The target is a transcriptional regulator.

Target sequence: MSNLLLTKVAQKRGSRAGGELVEVLQSIGVQRNYALVLTSLSADDWTDSTNLQKSCGLRQPEVSVAIRELLEGEMVEVEPQRNGQRGRPRHMYRLKGGLFEIIKPYVDEAEAELKKLEGNLSRLNEVSEALANNATS

Starting nanobody, numbered sequentially along its chain: EVQLVESGGGLVQAGGSLRLSCAASGSFFRVSNLGWYRQAPGKQRVVVASITWRGRITYSNSVKGRFTISRDNAKNTVYLQMNSLKPEDTAVYYCWLRPLFTPEYWGQGTQVTVSS

Here is the predicted structure of the unmutated complex.
């Protein structure tokens, strides 16, 4: 029960931690389709568009747009095709690293914007105090 | 929300040069893909040049060797240096910006007119 249960919890789609991660990504400005696709990909396992559509609850065009943009950003990779394979090739995708490593450039920019706002508020307080002190004698 | 302000357009003789600038405000500029599109009268808006947030540049065949796109992340500005201008380059030029994981933004456009 112990180790098997922990494995099942870790694999469970829609876990509280997984749903919360999507919501947190959205709260820092990530569009929901991207948040769903990013959290459904992993560095360890290959998956295809059909599985992403199912796991994300998205239609094929929405998944395709998200994957194309992640490829352009070098955040996902495509499984190499084998020469001489018969039948229609299908593209398999995985993250090019851990999720937090992949989104770090976005998070760093969000942190920079927060620090800029904090600095502006501090400057506002300084100017306001200066104006109050110039109310004269 | 992001505001884009283009500048640098105008009237120029064939063979001349112009430099377009597009300043972005309140954006995730450093992690944005950027580009320039143009629309000639009666035609569809088409890509001229783009630069990704990782720095990969793409040009349309009609402007390769004559136009140069660049970005300055410190100034939140993307540029289009246009050399050897032709009458066919006459169009409204639009700045385009798409931050990671978000929808794109467009500028209002700046007119470029190249006289023969």
């Amino acid at each position: 029960m112990s180790n098997l249960l922990l494995t099942k919890v870790a694999q469970k789609r829609g876990s509280r931690a997984g749903g919360e991660l999507v919501e947190v990504l959205q709260s820092i400005g990530v569009q929901r389709n991207y948040a769903l696709v990013l959290t459904s990909l992993s560095a360890d396992d290959w998956t295809d568009s059909t599985n992403l559509q199912k796991s994300c609850g998205l239609r094929q065009p929405e998944v395709s747009v998200a994957i194309r943009e992640l490829l352009e950003g070098e955040m996902v990779e495509v499984e190499p095709q084998r020469n001489g394979q018969r039948g229609r090739p299908r593209h398999m995708y995985r993250l090019k690293g851990g999720l937090f490593e992949i989104i770090k450039p976005y998070v760093d920019e969000a942190e920079a914007e927060l620090k800029k706002l904090e600095g502006n508020l501090s400057r506002l307080n300084e100017v306001s105090e200066a104006l109050a002190n110039n109310a004269t004698s | 929300e992001v505001q884009l302000v283009e500048s640098g357009g105008g009237l120029v003789q064939a063979g001349g040069s112009l430099r377009l600038s597009c300043a972005a405000s309140g954006s995730f500029f450093r992690v944005s893909n950027l580009g320039w599109y143009r629309q000639a009268p009666g035609k569809q808006r088409v890509v001229v040049a783009s630069i990704t947030w990782r720095g990969r540049i793409t040009y349309s065949n009609s402007v390769k060797g004559r136009f140069t796109i660049s970005r300055d992340n410190a100034k939140n500005t993307v540029y289009l240096q246009m050399n050897s201008l032709k009458p066919e380059d006459t169009a409204v030029y639009y700045c385009w910006l798409r931050p990671l994981f978000t929808p794109e933004y467009w500028g209002q456009g700046t007119q470029v007119t190249v006289s023969s």

All structures and changes in binding described here are computed predictions, not measurements.

## Mutant 1

What do S27E, R30Q, R54S and T102L do together? They are expected to hurt badly, and no reliable pose emerges. In the parent, R30 in CDR1 forms a salt bridge with target E109, and R54 in CDR2 with target E74. Removing both positive charges while adding a negative one near target E113 plausibly suits this acidic surface poorly.

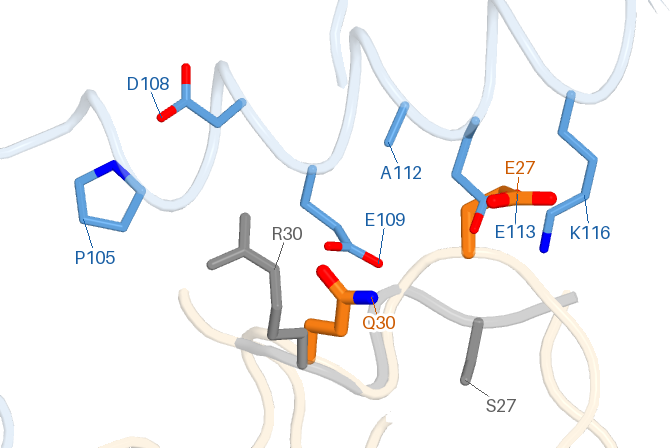
S27E and R30Q laid onto the parent's pose near target E109 and E113, with old side chains gray, new ones orange and target residues blue. Only one of the repeated predictions is pictured each time, with dashes for its possible hydrogen bonds; the discussion ignores those that don't recur across predictions.

## Mutant 2

How does L100P in CDR3 fare? A large loss is expected. Leucine rests against target M75 and Y106, while proline keeps only Y106. Binder R54 also loses its hydrogen bond to the target's G73 backbone. Proline's shorter reach and constrained backbone may both contribute.

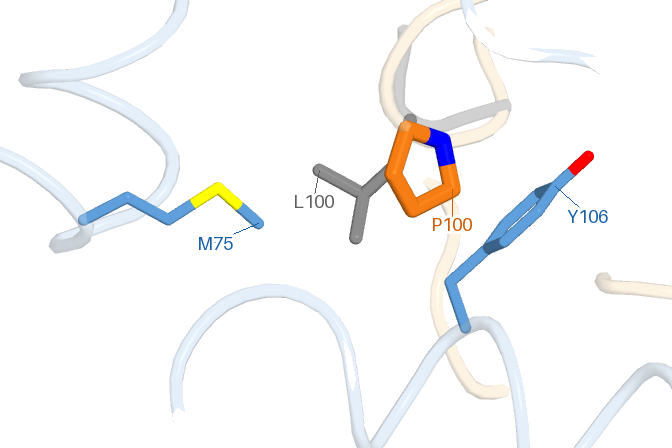
L100P beside target M75 and Y106.

## Mutant 3

What follows from V31S, W53F, L100D and T102I? The set is expected to hurt severely and yields no trustworthy pose. The parent's V31, W53 and L100 together cover target M75, P105, Y106 and E109. Putting serine and a charged aspartate against this largely nonpolar patch is a likely cost, though neither edit is isolated.

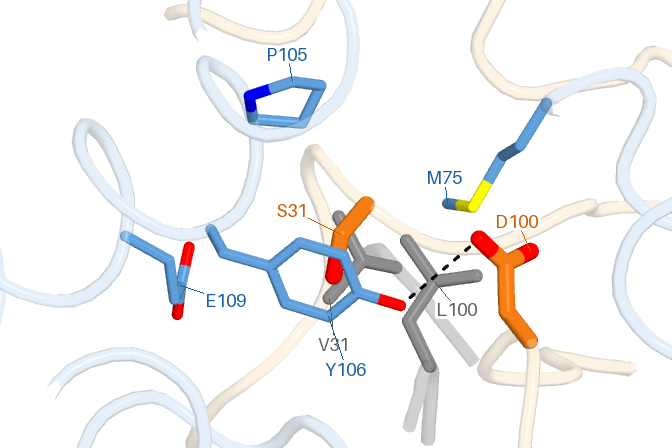
L100D and V31S with target M75, P105, Y106 and E109.

## Mutant 4

Does L34V in CDR1 matter? It is expected to make little difference, so the parent stays. Neither side chain makes steady contact with the target.

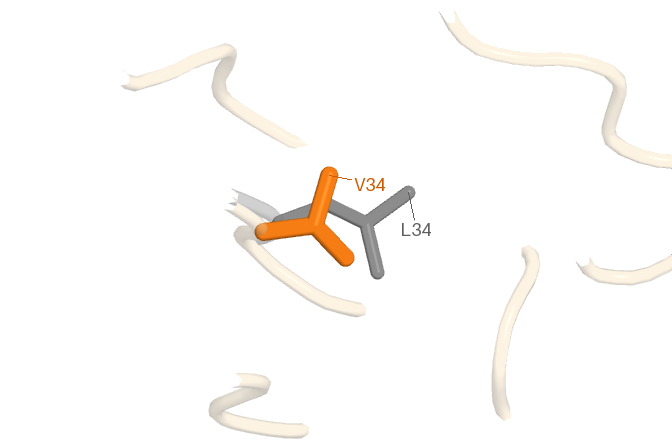
L34V, with no target residue near enough to draw.

## Mutant 5

What about W53F, R54K, T102G and P103E? Predicted binding is about the same, and the edits are not kept. Phenylalanine covers target M75 and P105 as tryptophan did, suggesting that a smaller ring can serve. K54 still touches target E74 but lacks arginine's salt bridge and its hydrogen bond to G73. Binder G102 and E103 only graze the target.

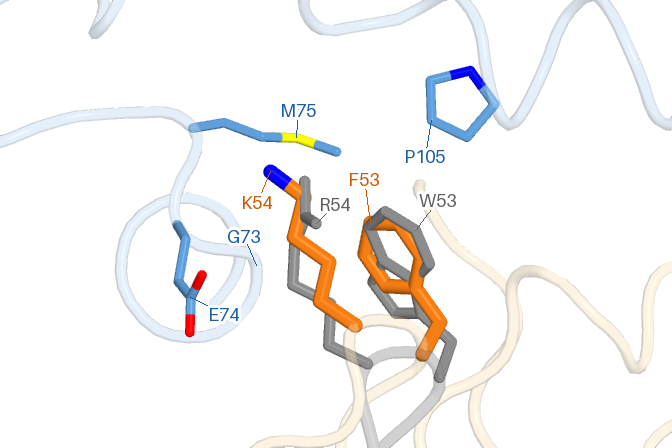
W53F and R54K near target G73, E74, M75 and P105.

## Mutant 6

What is the effect of F101H in CDR3? This single edit is expected to hurt greatly, leaving no dependable pose. The parent's F101 sits among target V30, Y34, L38, M75, I103 and Y106, and its backbone hydrogen-bonds to that of target Q31. Histidine is smaller and more polar, probably a poor match for such a hydrophobic pocket.

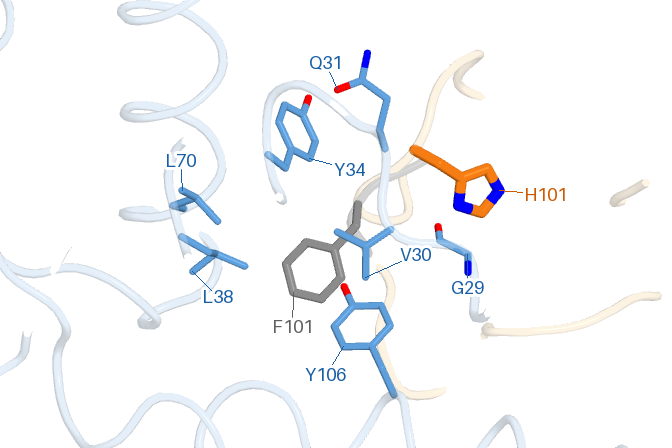
F101H among target V30, Q31, Y34, L38, L70 and Y106.

## Mutant 7

How does P103T in CDR3 compare? It is expected to help, and the mutant becomes the parent. Threonine touches target Q31 less than proline did, so the benefit seems indirect. Binder L100 now reaches target E69, F101 gains a backbone hydrogen bond to E69, and W53 meets target G73, although R98 loses its packing against E69. Removing proline may let the loop settle differently.

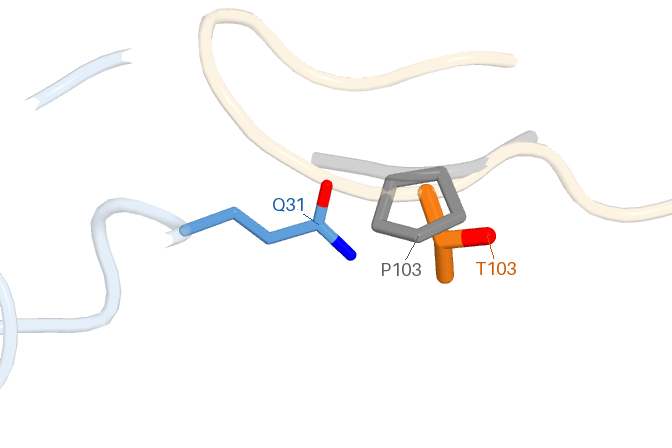
P103T next to target Q31.

## Mutant 8

What happens with S27A, L100Y, T102S and T103I? A steep drop in binding is expected. Binder A27 loses serine's contact with target E113, Y100 loses leucine's with E69, and F101 comes away from target Y106. New contacts, from S102 to the target's G29 backbone and from binder I103 to target Q31, do not compensate. The bulky tyrosine may displace its neighbor F101.

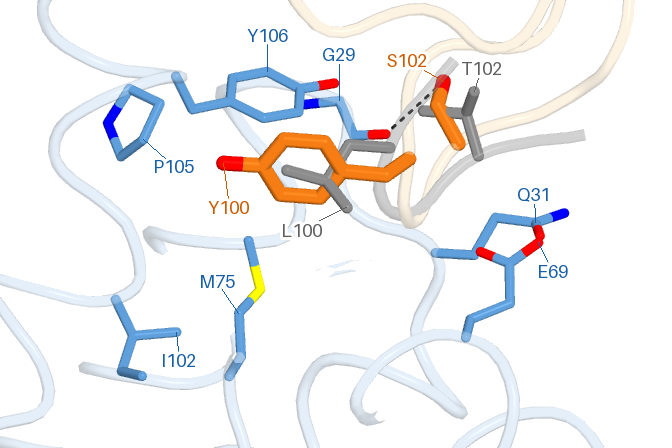
L100Y and T102S near target G29, Q31, E69, M75 and Y106.

## Mutant 9

And L100F alone? It is expected to hurt substantially. Leucine touches target E69, M75 and Y106, but phenylalanine keeps only M75. Next door, F101 gains target L70 while losing target I103 and the hydrogen bond to E69. A ring at binder position 100 seems to disturb how F101 sits in its pocket.

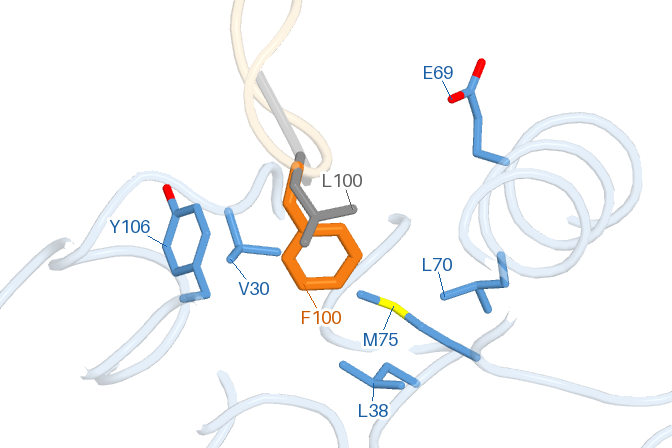
L100F among target V30, L38, E69, L70, M75 and Y106.

## Mutant 10

What does N33L in CDR1 change? It is expected to hurt. Asparagine hydrogen-bonds to target E72, which leucine's nonpolar side chain cannot do. Binder L100 and F101 also lose their contacts with target E69, so this small polar link may help position CDR3.

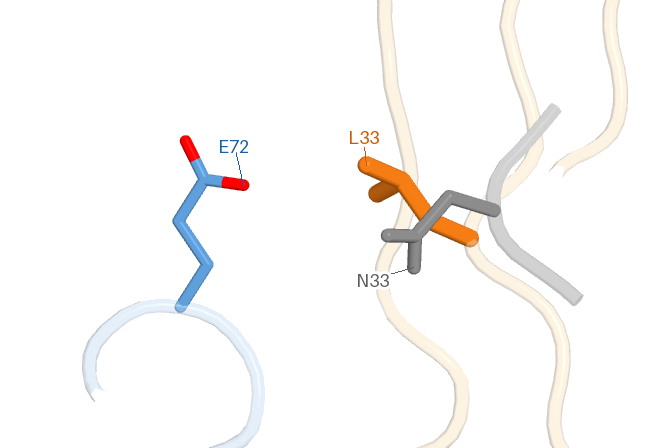
N33L facing target E72.

## Mutant 11

How do V31H, R98F, F101H and T102Q fare together? They are expected to hurt heavily, with no credible pose. Phenylalanine cannot reproduce the salt bridge from binder R98 to target E69, and F101H was already very costly alone. Little can be inferred about the other two edits.

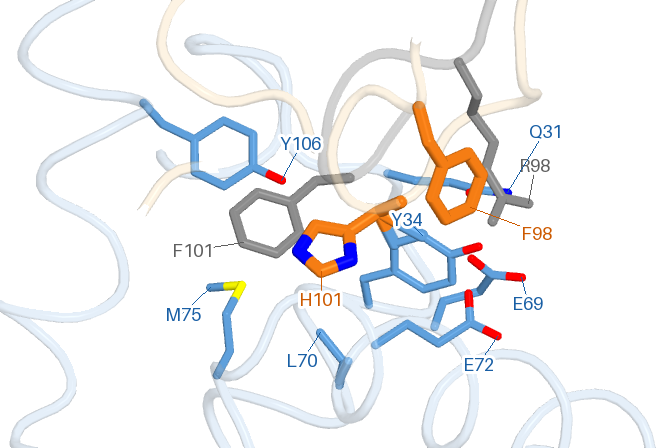
F101H and R98F near target Y34, E69, E72, M75 and Y106.

## Mutant 12

What comes of R98K in CDR3? The edit is expected to help and is carried forward. Lysine preserves the salt bridge with target E69 and adds a hydrogen bond to target Y34, while binder V31 gains contact with target Y106. Lysine's compact charged tip may fit between E69 and Y34 better than arginine's broad one.

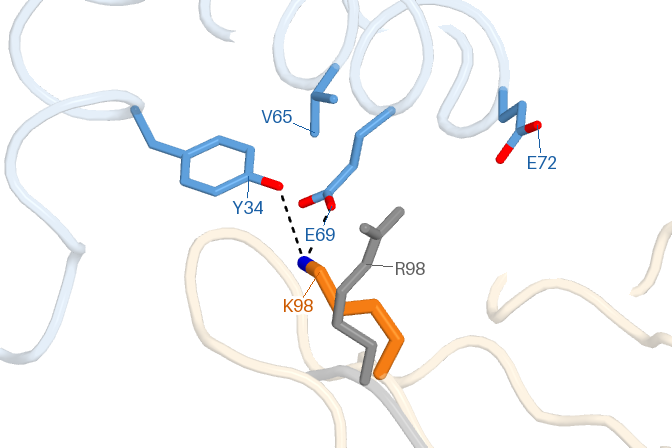
R98K with target Y34, V65, E69 and E72.

## Mutant 13

What results from F29L, R54K, P99I and T102Q? Together they are expected to help, and all four enter the parent. Binder L29 makes a backbone hydrogen bond to target E109, where phenylalanine had no steady contact. Q102 rests on target G29 and hydrogen-bonds to Y106, both of which threonine only brushed. K54 keeps the salt bridge to target E74, and I99, like proline, hardly meets the target.

The gain comes despite lost contacts: position 54 no longer hydrogen-bonds to target G73, binder R30 gives up its salt bridge to E109, and L100 leaves target E69 and M75. No single edit can take the credit.

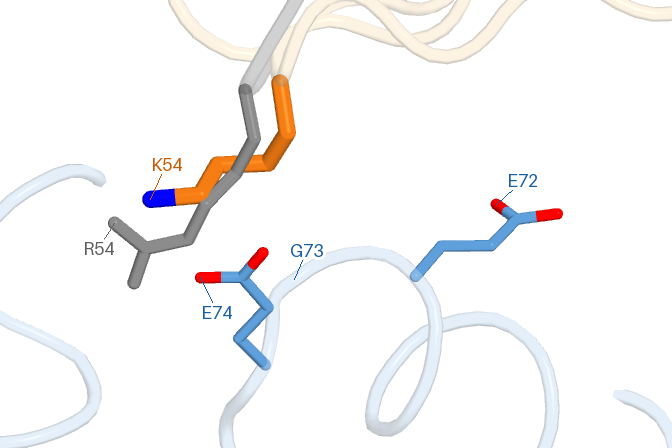
R54K beside target E72, G73 and E74.

## Mutant 14

Where do S27G, F28R, L29F and R30K, all in CDR1, lead? They are expected to hurt. Binder G27 loses serine's hydrogen bond to target E113, and F29 loses the backbone bond to E109, while K30 behaves much like arginine. R28 adds a salt bridge to E113 and hydrogen bonds to target I28 and Y106, but gives up phenylalanine's packing on Y106. Those polar gains may not repay the lost packing and bonds.

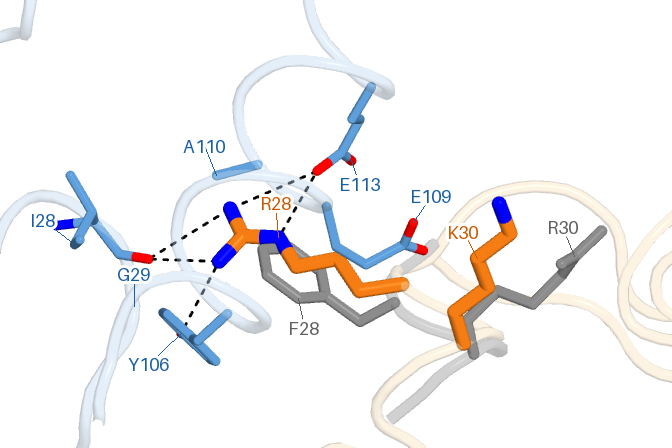
F28R and R30K near target I28, Y106, E109, A110 and E113.

## Mutant 15

What do N33L, K54H, K98Y and L100Y do together? A major loss is expected, and the pose cannot be placed with confidence. The first three replace the binder's polar partners for target E72, E74 and E69, respectively. The fourth puts a ring at position 100, where rings have already fared poorly. Several of these changes probably contribute.

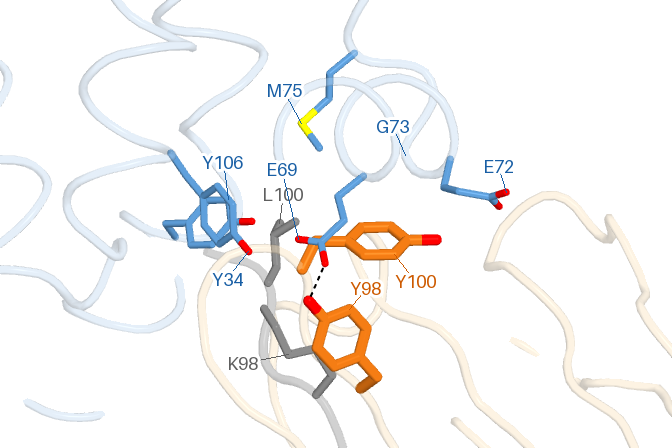
L100Y and K98Y near target Y34, E69, E72, M75 and Y106.

## What the target wants

The best design is mutant 13, carrying F29L, R54K, R98K, P99I, T102Q and P103T. It has a confidently modelled interface and is predicted to bind far better than the starting nanobody.

Final sequence: EVQLVESGGGLVQAGGSLRLSCAASGSFLRVSNLGWYRQAPGKQRVVVASITWKGRITYSNSVKGRFTISRDNAKNTVYLQMNSLKPEDTAVYYCWLKILFQTEYWGQGTQVTVSS

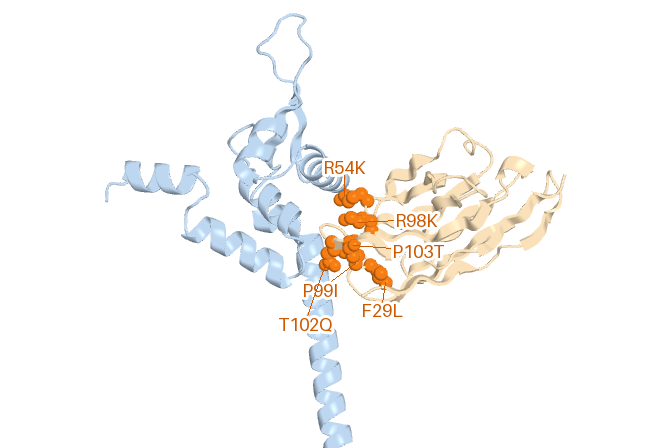
The final complex, with the target pale blue, the binder pale orange and side chains that differ from the start as orange spheres.

The predictions favor a hydrophobic center with polar partners around it. Binder F101 fills the pocket lined by target V30, Y34, L38, L70, M75, I103 and Y106. Beside it, leucine is favored at position 100. Binder F28, V31 and an aromatic residue at 53 extend the packing over target M75 and the helix carrying P105, Y106 and A110.

Around that center, the target's glutamates favor positive charges and hydrogen-bond donors: binder K98 for E69, N33 for E72, lysine or arginine at 54 for E74, and S27 for E113. Threonine is preferred to proline at binder position 103, while L29 and Q102 are supported only as part of a group.

The predictions argue against histidine at binder position 101, proline or an aromatic ring at 100, leucine at 33, and combinations that strip away the positive charges facing the target's acidic residues.